An acidic helix and an exposed stretch of beta strand ask different things of a binder. Carboxylates need polar partners, backbone groups need well-aligned hydrogen bonds, and the hydrocarbon side chains between them need covering without crowding. The site considered here, on an NADPH-dependent FMN reductase from Bacillales, posed all of these problems to a nanobody.

Target sequence: MVSFKRQIAAADGVLIITPEYNWSVPGVLKNALDWLSRVDKVLINKPVMTAGVSGGMMGTIRAQLHLRQILQSPGLSANVLPPAGNEVLINFASQKFDESGQLIDTATIDLLDQVIEQFVQWIHTHRER

Starting nanobody: EVQLVESGGGLVQAGGSLRLSCAASGSITSITSTRWYRQAPGKQRELVASIRFTGTIEYVDSVKGRFTISRDNAENTLYLQMNSLKPEDTAVYYCWDLDLGISIKEYWGQGTQVTVSS

Structure prediction before any mutation:
Amino acid sequence: MVSFKRQIAAADGVLIITPEYNWSVPGVLKNALDWLSRVDKVLINKPVMTAGVSGGMMGTIRAQLHLRQILQSPGLSANVLPPAGNEVLINFASQKFDESGQLIDTATIDLLDQVIEQFVQWIHTHRER
Amino acid sequence: EVQLVESGGGLVQAGGSLRLSCAASGSITSITSTRWYRQAPGKQRELVASIRFTGTIEYVDSVKGRFTISRDNAENTLYLQMNSLKPEDTAVYYCWDLDLGISIKEYWGQGTQVTVSS
Repeated sequence: MVSFKRQIAAADGVLIITPEYNWSVPGVLKNALDWLSRVDKVLINKPVMTAGVSGGMMGTIRAQLHLRQILQSPGLSANVLPPAGNEVLINFASQKFDESGQLIDTATIDLLDQVIEQFVQWIHTHRER
Repeated sequence: EVQLVESGGGLVQAGGSLRLSCAASGSITSITSTRWYRQAPGKQRELVASIRFTGTIEYVDSVKGRFTISRDNAENTLYLQMNSLKPEDTAVYYCWDLDLGISIKEYWGQGTQVTVSS
């Protein structure tokens, strides 16, 4: 866990990819964020991008809304890439990944490429201070 | 930890050519995005060319048709072939690499000077 905090502290940005369990983030992701909010609070002002993958139509939108709220809390206070034009909601996952787990859907790949480019610009203007 | 080292800069006549190299050392564990930037004296650093993680290549308009970005995965080296050089291309050129591993980390080289004489 100390090594994980050190990797986050040294990072220029963080990508959080979440499934949606019971309309929210997984309990394990919540626990990890709680740990990151204690003692050495490595996410404060850290550039963060959210994304999600689901088998259903909604692409984890509810989980990502909760995640954005969590990341705004005082112990986390991340610089999250704003959602307008930057939402990564990968739906119908069985159609978009091959049997090895590799992303094959070209529209999704192009979306990721665009949002990651916006995230790089976000990193350059919002470096952790 | 990745370390980036640029080479290939120098003094060249207008109309000439240079090939910049950026050698990456260390372990890159995931998809990367790579770029060349430049900064002329008294000016802001500007993007020159990029290879996105999808393989998409883009150039700033002022270098299109003259500059070619490429990557040699076997040698872990990024290149910028610069042809038909102009005095306006005079700058310090920096390579940049984005590691999309467990966390996102960007790396900058220290820069190589390119000077184009008229």

All structures were computed, and every verdict came from a prediction about the interface, not from a measured affinity. Residues are numbered sequentially along each chain, without an antibody numbering scheme. Each step applied one or more swaps to the working design, meaning the best one so far, and was judged against it.

## Step 1: Trp96 to Ile

The binder's Trp96, at the base of CDR3, rested against Val120 on a target helix. Under the swap to Ile, predicted binding was worse, and Trp96 stayed.

The variant could not be placed reliably on the target, so its contacts were unknown. Ile is hydrophobic but much smaller than Trp, and the broad indole ring may have been needed to reach Val120 or to support the loop.

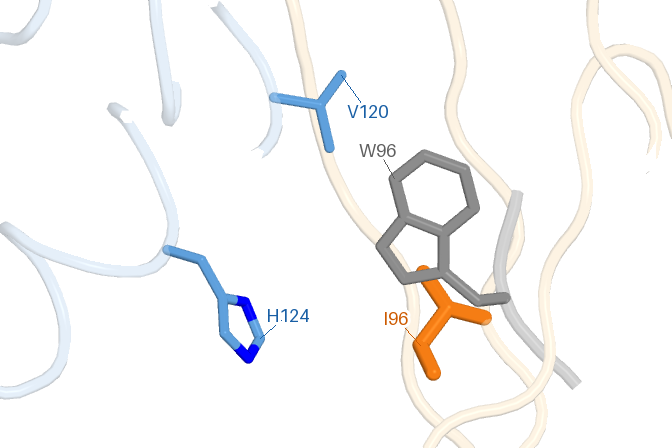
Trp96 to Ile near target Val120 and His124, with the old side chain in gray, the new one in orange and target residues in blue. Each close-up shows one of several predicted models, with close polar atoms joined by dashes; the text goes by what most predictions agree on, which may be fewer bonds.

## Step 2: Phe53 to Leu and Ile102 to Val

Phe53 in CDR2 lay against the target's Leu112, Asp113 and Ile116, while Ile102 in CDR3 only grazed target Gln7. Compared with the working design, the double variant showed essentially no change in predicted affinity, and neither swap was kept.

Leu53 touched Asp113 and hydrogen-bonded to it through the backbone, but no longer covered Leu112 or Ile116. Val102 still brushed Gln7. The new bond may have offset the lost packing, although the paired swaps could not be judged separately.

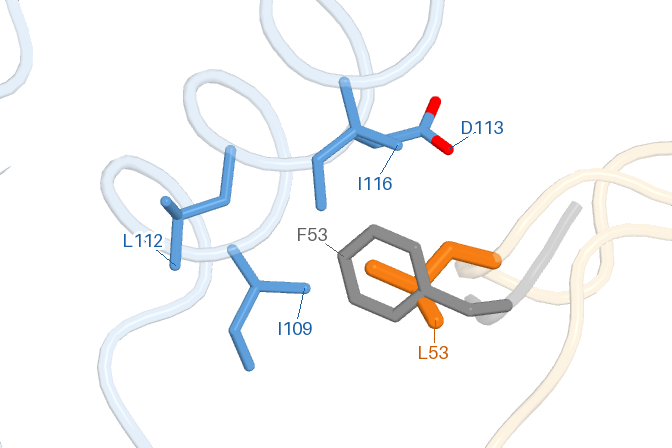
Phe53 to Leu beside target Ile109, Leu112, Asp113 and Ile116.

## Step 3: Ile102 to Ala

This step cut back the binder's Ile102, with its glancing contact to target Gln7, to a methyl group. The swap was predicted to be neutral for binding, and Ile102 remained.

Ala102 had no consistent contact with the target. A side chain that had buried so little probably had little to lose.

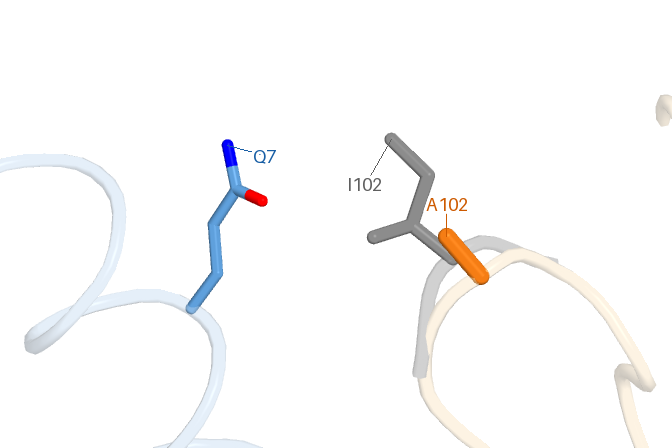
Ile102 to Ala near target Gln7.

## Step 4: Arg52 to Leu

Arg52 in CDR2 lay along the target's Asp113 and Glu117 and formed a salt bridge with Asp113. With Leu in its place, computed binding decreased, so the swap was set aside.

Leu52 still touched Asp113, but the salt bridge and the Glu117 contact were gone, and the binder's Phe53 stopped packing against Asp113. The likely cost was taking a polar partner from that carboxylate and supplying no replacement.

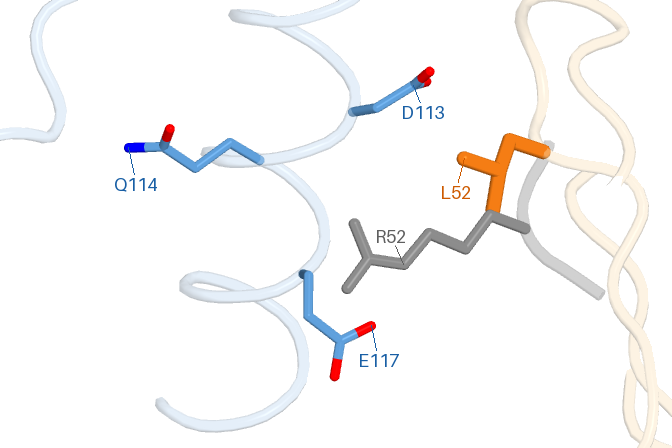
Arg52 to Leu facing target Asp113, Gln114 and Glu117.

## Step 5: Ile104 to Ser and Glu106 to Thr

In CDR3, Ile104 made backbone-to-backbone hydrogen bonds with target Asp12 and Gly13 and packed against Gly13 and Phe119. Glu106 formed a salt bridge with target Arg127 and a hydrogen bond with His124; its backbone also bonded to Asp12, despite the nearness of their negative charges. The predicted effect of the pair was strongly unfavorable, and both were discarded.

No dependable binding geometry emerged. The swaps removed a hydrophobic anchor and a charge pair together, and either loss might have unseated the loop.

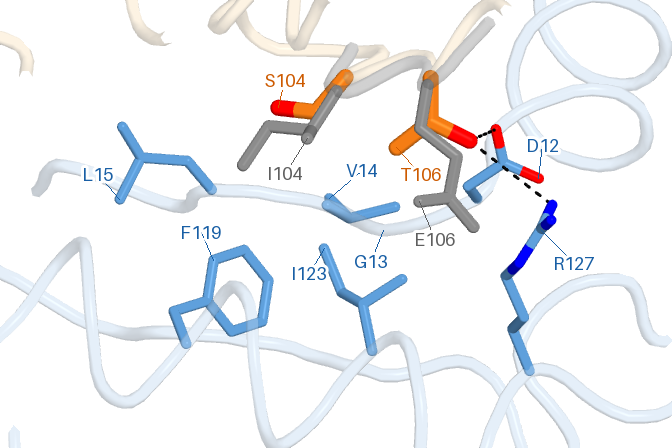
Ile104 to Ser and Glu106 to Thr near target Asp12, Gly13, Phe119 and Arg127.

## Step 6: Phe53 to Trp and Glu106 to Phe

Larger aromatic side chains replaced the binder's Phe53, which covered target Leu112, Asp113 and Ile116, and Glu106, the partner of target His124 and Arg127. Under these swaps, modelled binding was far worse, and the working design stood.

Again the complex had no trustworthy arrangement. Phe cannot reproduce a carboxylate's polar bonds, and Trp may have crowded the helix. Both variants lacking Glu106 had fared badly, which suggested that it mattered, but each carried another swap.

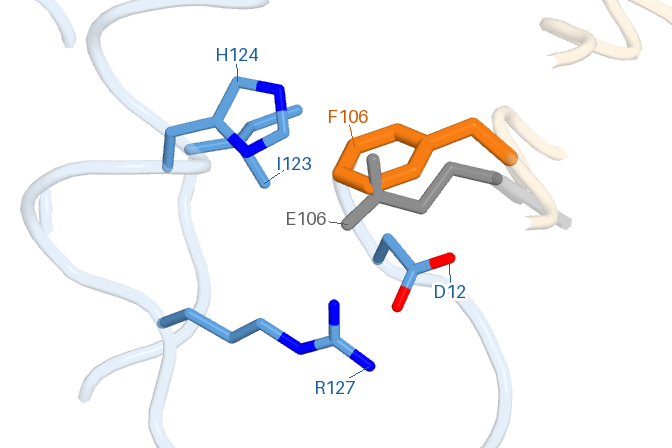
Glu106 to Phe among target Asp12, Ile123, His124 and Arg127.

## Step 7: Arg52 to Leu and Thr54 to Ser

The swap of Arg52, the salt-bridge partner of target Asp113, returned alongside one at Thr54, which leaned on target Ile109 and Asp113. Relative to the working design, this binder showed a gain in predicted affinity, and both swaps were carried forward.

Leu52 packed against Asp113, while Ser54 hydrogen-bonded to it through both side chain and backbone. The binder's Phe53 also traded its packing on Asp113 for a backbone hydrogen bond. Since Leu52 alone had been unfavorable, Ser54 made the difference in this background. Dropping the methyl group of Thr plausibly let the loop settle around the carboxylate, with hydrogen bonds replacing the salt bridge. Ser54 was never tried with Arg52.

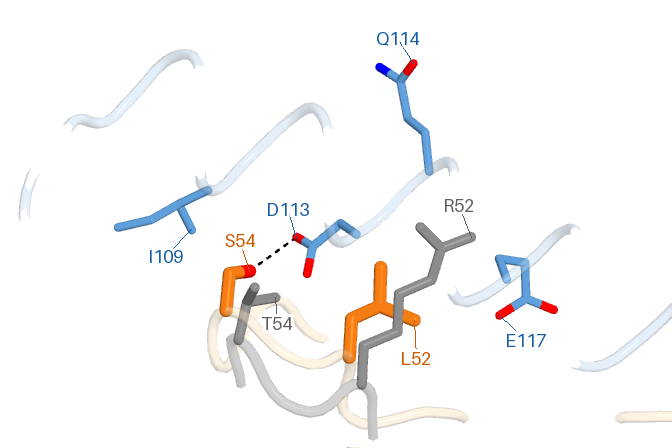
Arg52 to Leu and Thr54 to Ser beside target Ile109, Asp113, Gln114 and Glu117.

## Step 8: Ile104 to Val

In the new working design, Ile104 kept its backbone bonds to target Asp12 and Gly13 and touched Gly13, Val14, Leu15 and Phe119. Shortening it to Val was predicted to benefit binding, and the swap was adopted.

Val104 gave up only the Leu15 contact. Meanwhile the binder's Leu100 gained packing against target Leu15 and Ile116, and Ile102 formed a backbone-to-backbone hydrogen bond with Leu15. Removing one carbon apparently made room for more of CDR3 to lie along the target strand.

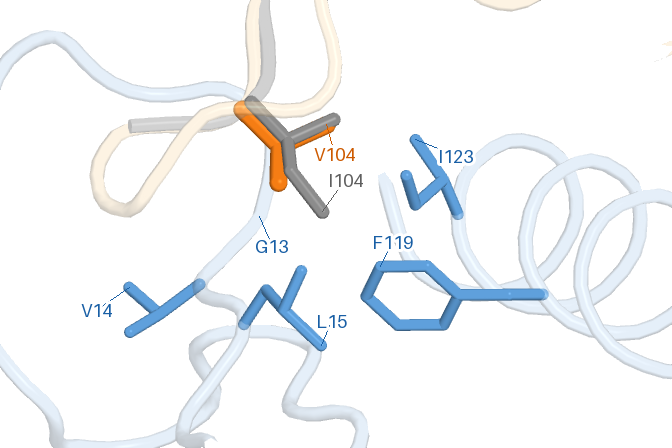
Ile104 to Val near target Gly13, Val14, Leu15, Phe119 and Ile123.

## Step 9: Leu52 to Asn

The binder's Leu52 now rested on both Asp113 and Glu117 of the target. With Asn there, computed binding fell, and Leu52 was retained.

Asn52 scarcely reached either acid, so its polarity bought little. Farther away, Leu100 and Ile102 lost their contacts with target Leu15, and Ser103 lost a hydrogen bond to the backbone of target Gln7. Weaker packing in CDR2 may have shifted the whole nanobody.

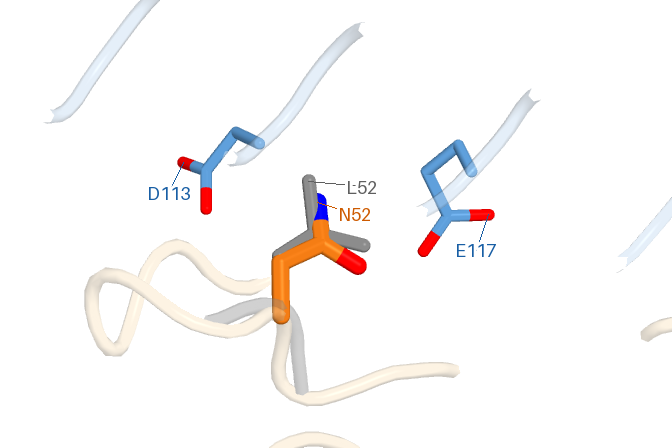
Leu52 to Asn facing target Asp113 and Glu117.

## Step 10: Leu52 to Val and Leu98 to Tyr

Leu52 lay on target Asp113 and Glu117, whereas Leu98 in CDR3 only skimmed target Ile116 and Val120. Together, the swaps were highly unfavorable for predicted binding, and neither was kept.

No credible complex was obtained. Val might have been too short to reach the helix, or Tyr too bulky to fit beside it, but the pair did not reveal which.

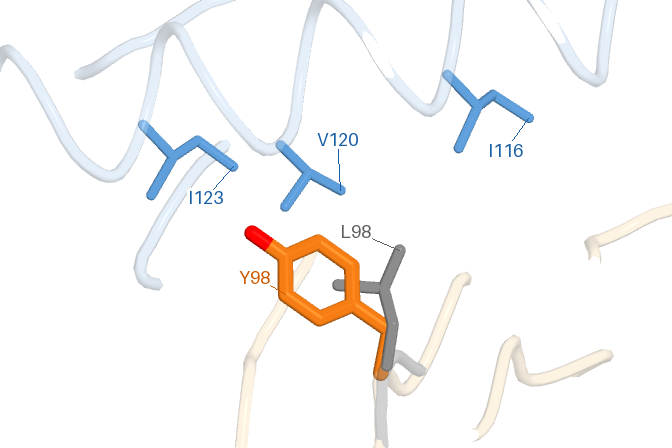
Leu98 to Tyr near target Ile116, Val120 and Ile123.

## Step 11: Val104 to Phe

The binder's Val104 sat against target Gly13, Val14 and Phe119, with its backbone bonded to Asp12 and Gly13. Under the swap to Phe, binding was expected to be much weaker, and Val104 stayed.

Phe104 preserved the backbone bonds and reached Leu15 and Ile123, while losing Val14. However, the binder's Leu100 came away from Leu15 and Ile116, and Ile102 lost its bond to Leu15. The ring seemed to win its own contacts by displacing the rest of the loop.

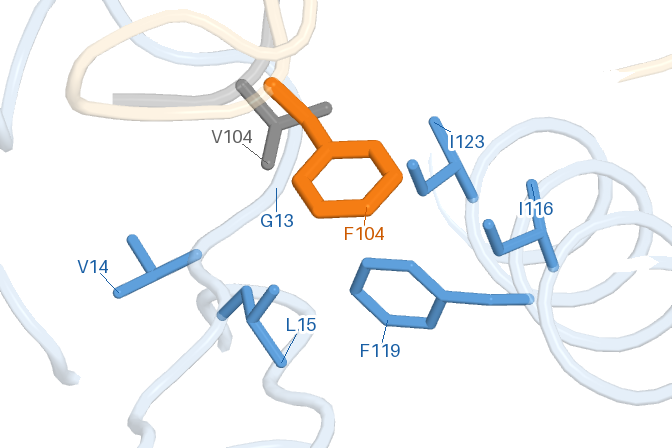
Val104 to Phe among target Gly13, Val14, Leu15, Ile116, Phe119 and Ile123.

## Step 12: Ser103 to Ile

Ser103 in CDR3 hydrogen-bonded to the backbone of target Gln7. Compared with the working design, the Ile variant gained predicted affinity, and it became the new working design.

Ile103 gave up that bond and nestled against Phe4, Gln7 and Ile8 on a target helix. Burying this largely nonpolar patch probably repaid more than a hydrogen bond that water could also supply. Beta-branched side chains also suit an extended backbone.

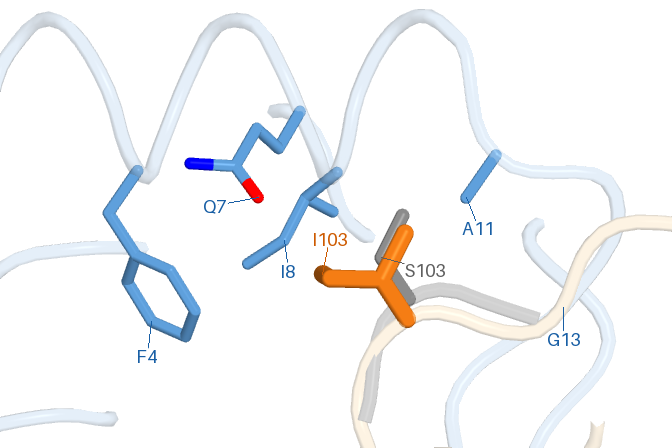
Ser103 to Ile against target Phe4, Gln7, Ile8, Ala11 and Gly13.

## Step 13: Ile102 to Ala

Unlike in step 3, the binder's Ile102 now packed against target Phe4 and bonded through its backbone to Leu15. Applied here, the swap to Ala was predicted to be about neutral, and it was not adopted.

Ala102 kept the backbone bond, although both it and Ile103 lost touch with Phe4. This suggested that position 102 contributed mainly through its backbone and that covering Phe4 was dispensable.

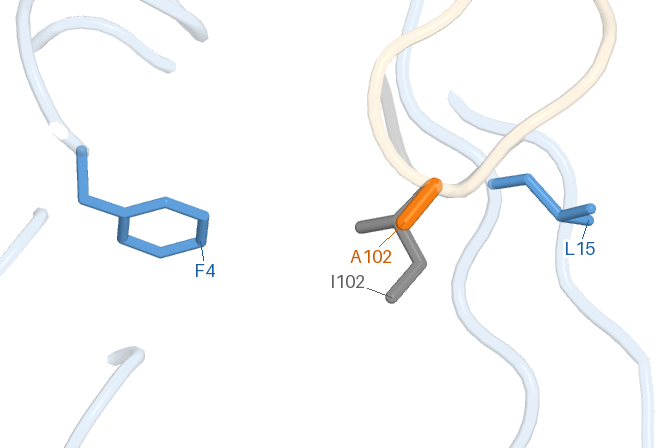
Ile102 to Ala near target Phe4 and Leu15.

## Step 14: Val104 to Ile

This swap restored the original residue in place of the binder's Val104, which contacted target Gly13, Val14 and Phe119. Computed binding decreased, and Val104 was kept.

Ile104 held the backbone bonds and added a contact with Leu15, but the binder's Leu100 lost Leu15 and Phe119, and Phe53 lost target Ile109. As with Phe, a larger residue at 104 appeared to compete with Leu100 for space beside Leu15.

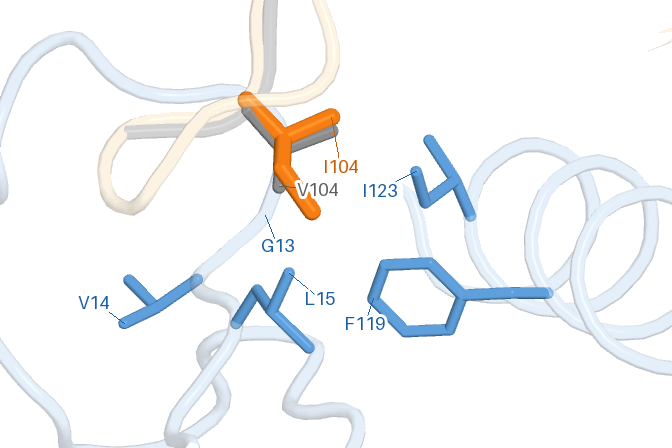
Val104 to Ile near target Gly13, Val14, Leu15, Phe119 and Ile123.

## Step 15: Leu98 to Gly and Ile102 to Leu

The binder's Leu98 lightly touched target Ile116 and Val120, while Ile102 met Phe4 and bonded to Leu15. The predicted effect was severely unfavorable, and both swaps were dropped.

Gly98 made no lasting contact, and Leu102 kept the backbone bond but left Phe4. Leu100 lost target Leu15 and Phe119, and Phe53 lost Ile109. Because position 102 had tolerated Ala, a loop loosened by Gly98 was the likelier cause, though neither swap was tested alone.

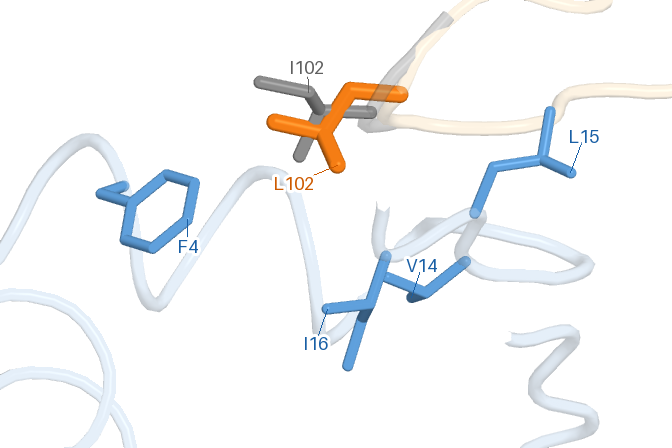
Ile102 to Leu near target Phe4, Val14, Leu15 and Ile16.

## What this target wants from a binder

The best design came from step 12 and was predicted to bind far better than the start, with a confidently modelled interface. It carried Arg52 to Leu, Thr54 to Ser, Ser103 to Ile and Ile104 to Val.

Final nanobody: EVQLVESGGGLVQAGGSLRLSCAASGSITSITSTRWYRQAPGKQRELVASILFSGTIEYVDSVKGRFTISRDNAENTLYLQMNSLKPEDTAVYYCWDLDLGIIVKEYWGQGTQVTVSS

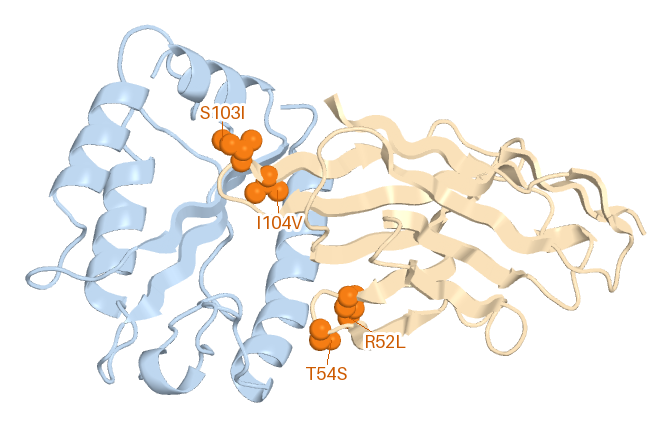
The whole final complex, with the target in pale blue, the binder in pale orange and side chains that differ from the start as orange spheres.

The predictions favored a CDR3 whose backbone paired with target Asp12, Gly13 and Leu15. Position 104 did best with compact Val, leaving room for Leu100 against target Leu15, Ile116 and Phe119. Position 103 preferred hydrophobic Ile to Ser beside target Gln7 and Ile8, while 102 tolerated a small side chain.

On the acidic helix, they favored Leu52 together with Ser54, whose hydrogen bonds engaged target Asp113. Phe53 covered the neighboring hydrophobic residues, and large Trp96 met Val120. Salt bridges joined binder Arg35, Lys105 and Glu106 to target Glu117, Asp12 and Arg127, respectively, though none was tested in isolation.

The predictions argued against anything larger than Val at 104, Ile at 96, Asn at 52, and Leu at 52 without Ser54. Replacing Leu98 or Glu106 also looked risky, although that evidence came only from paired swaps.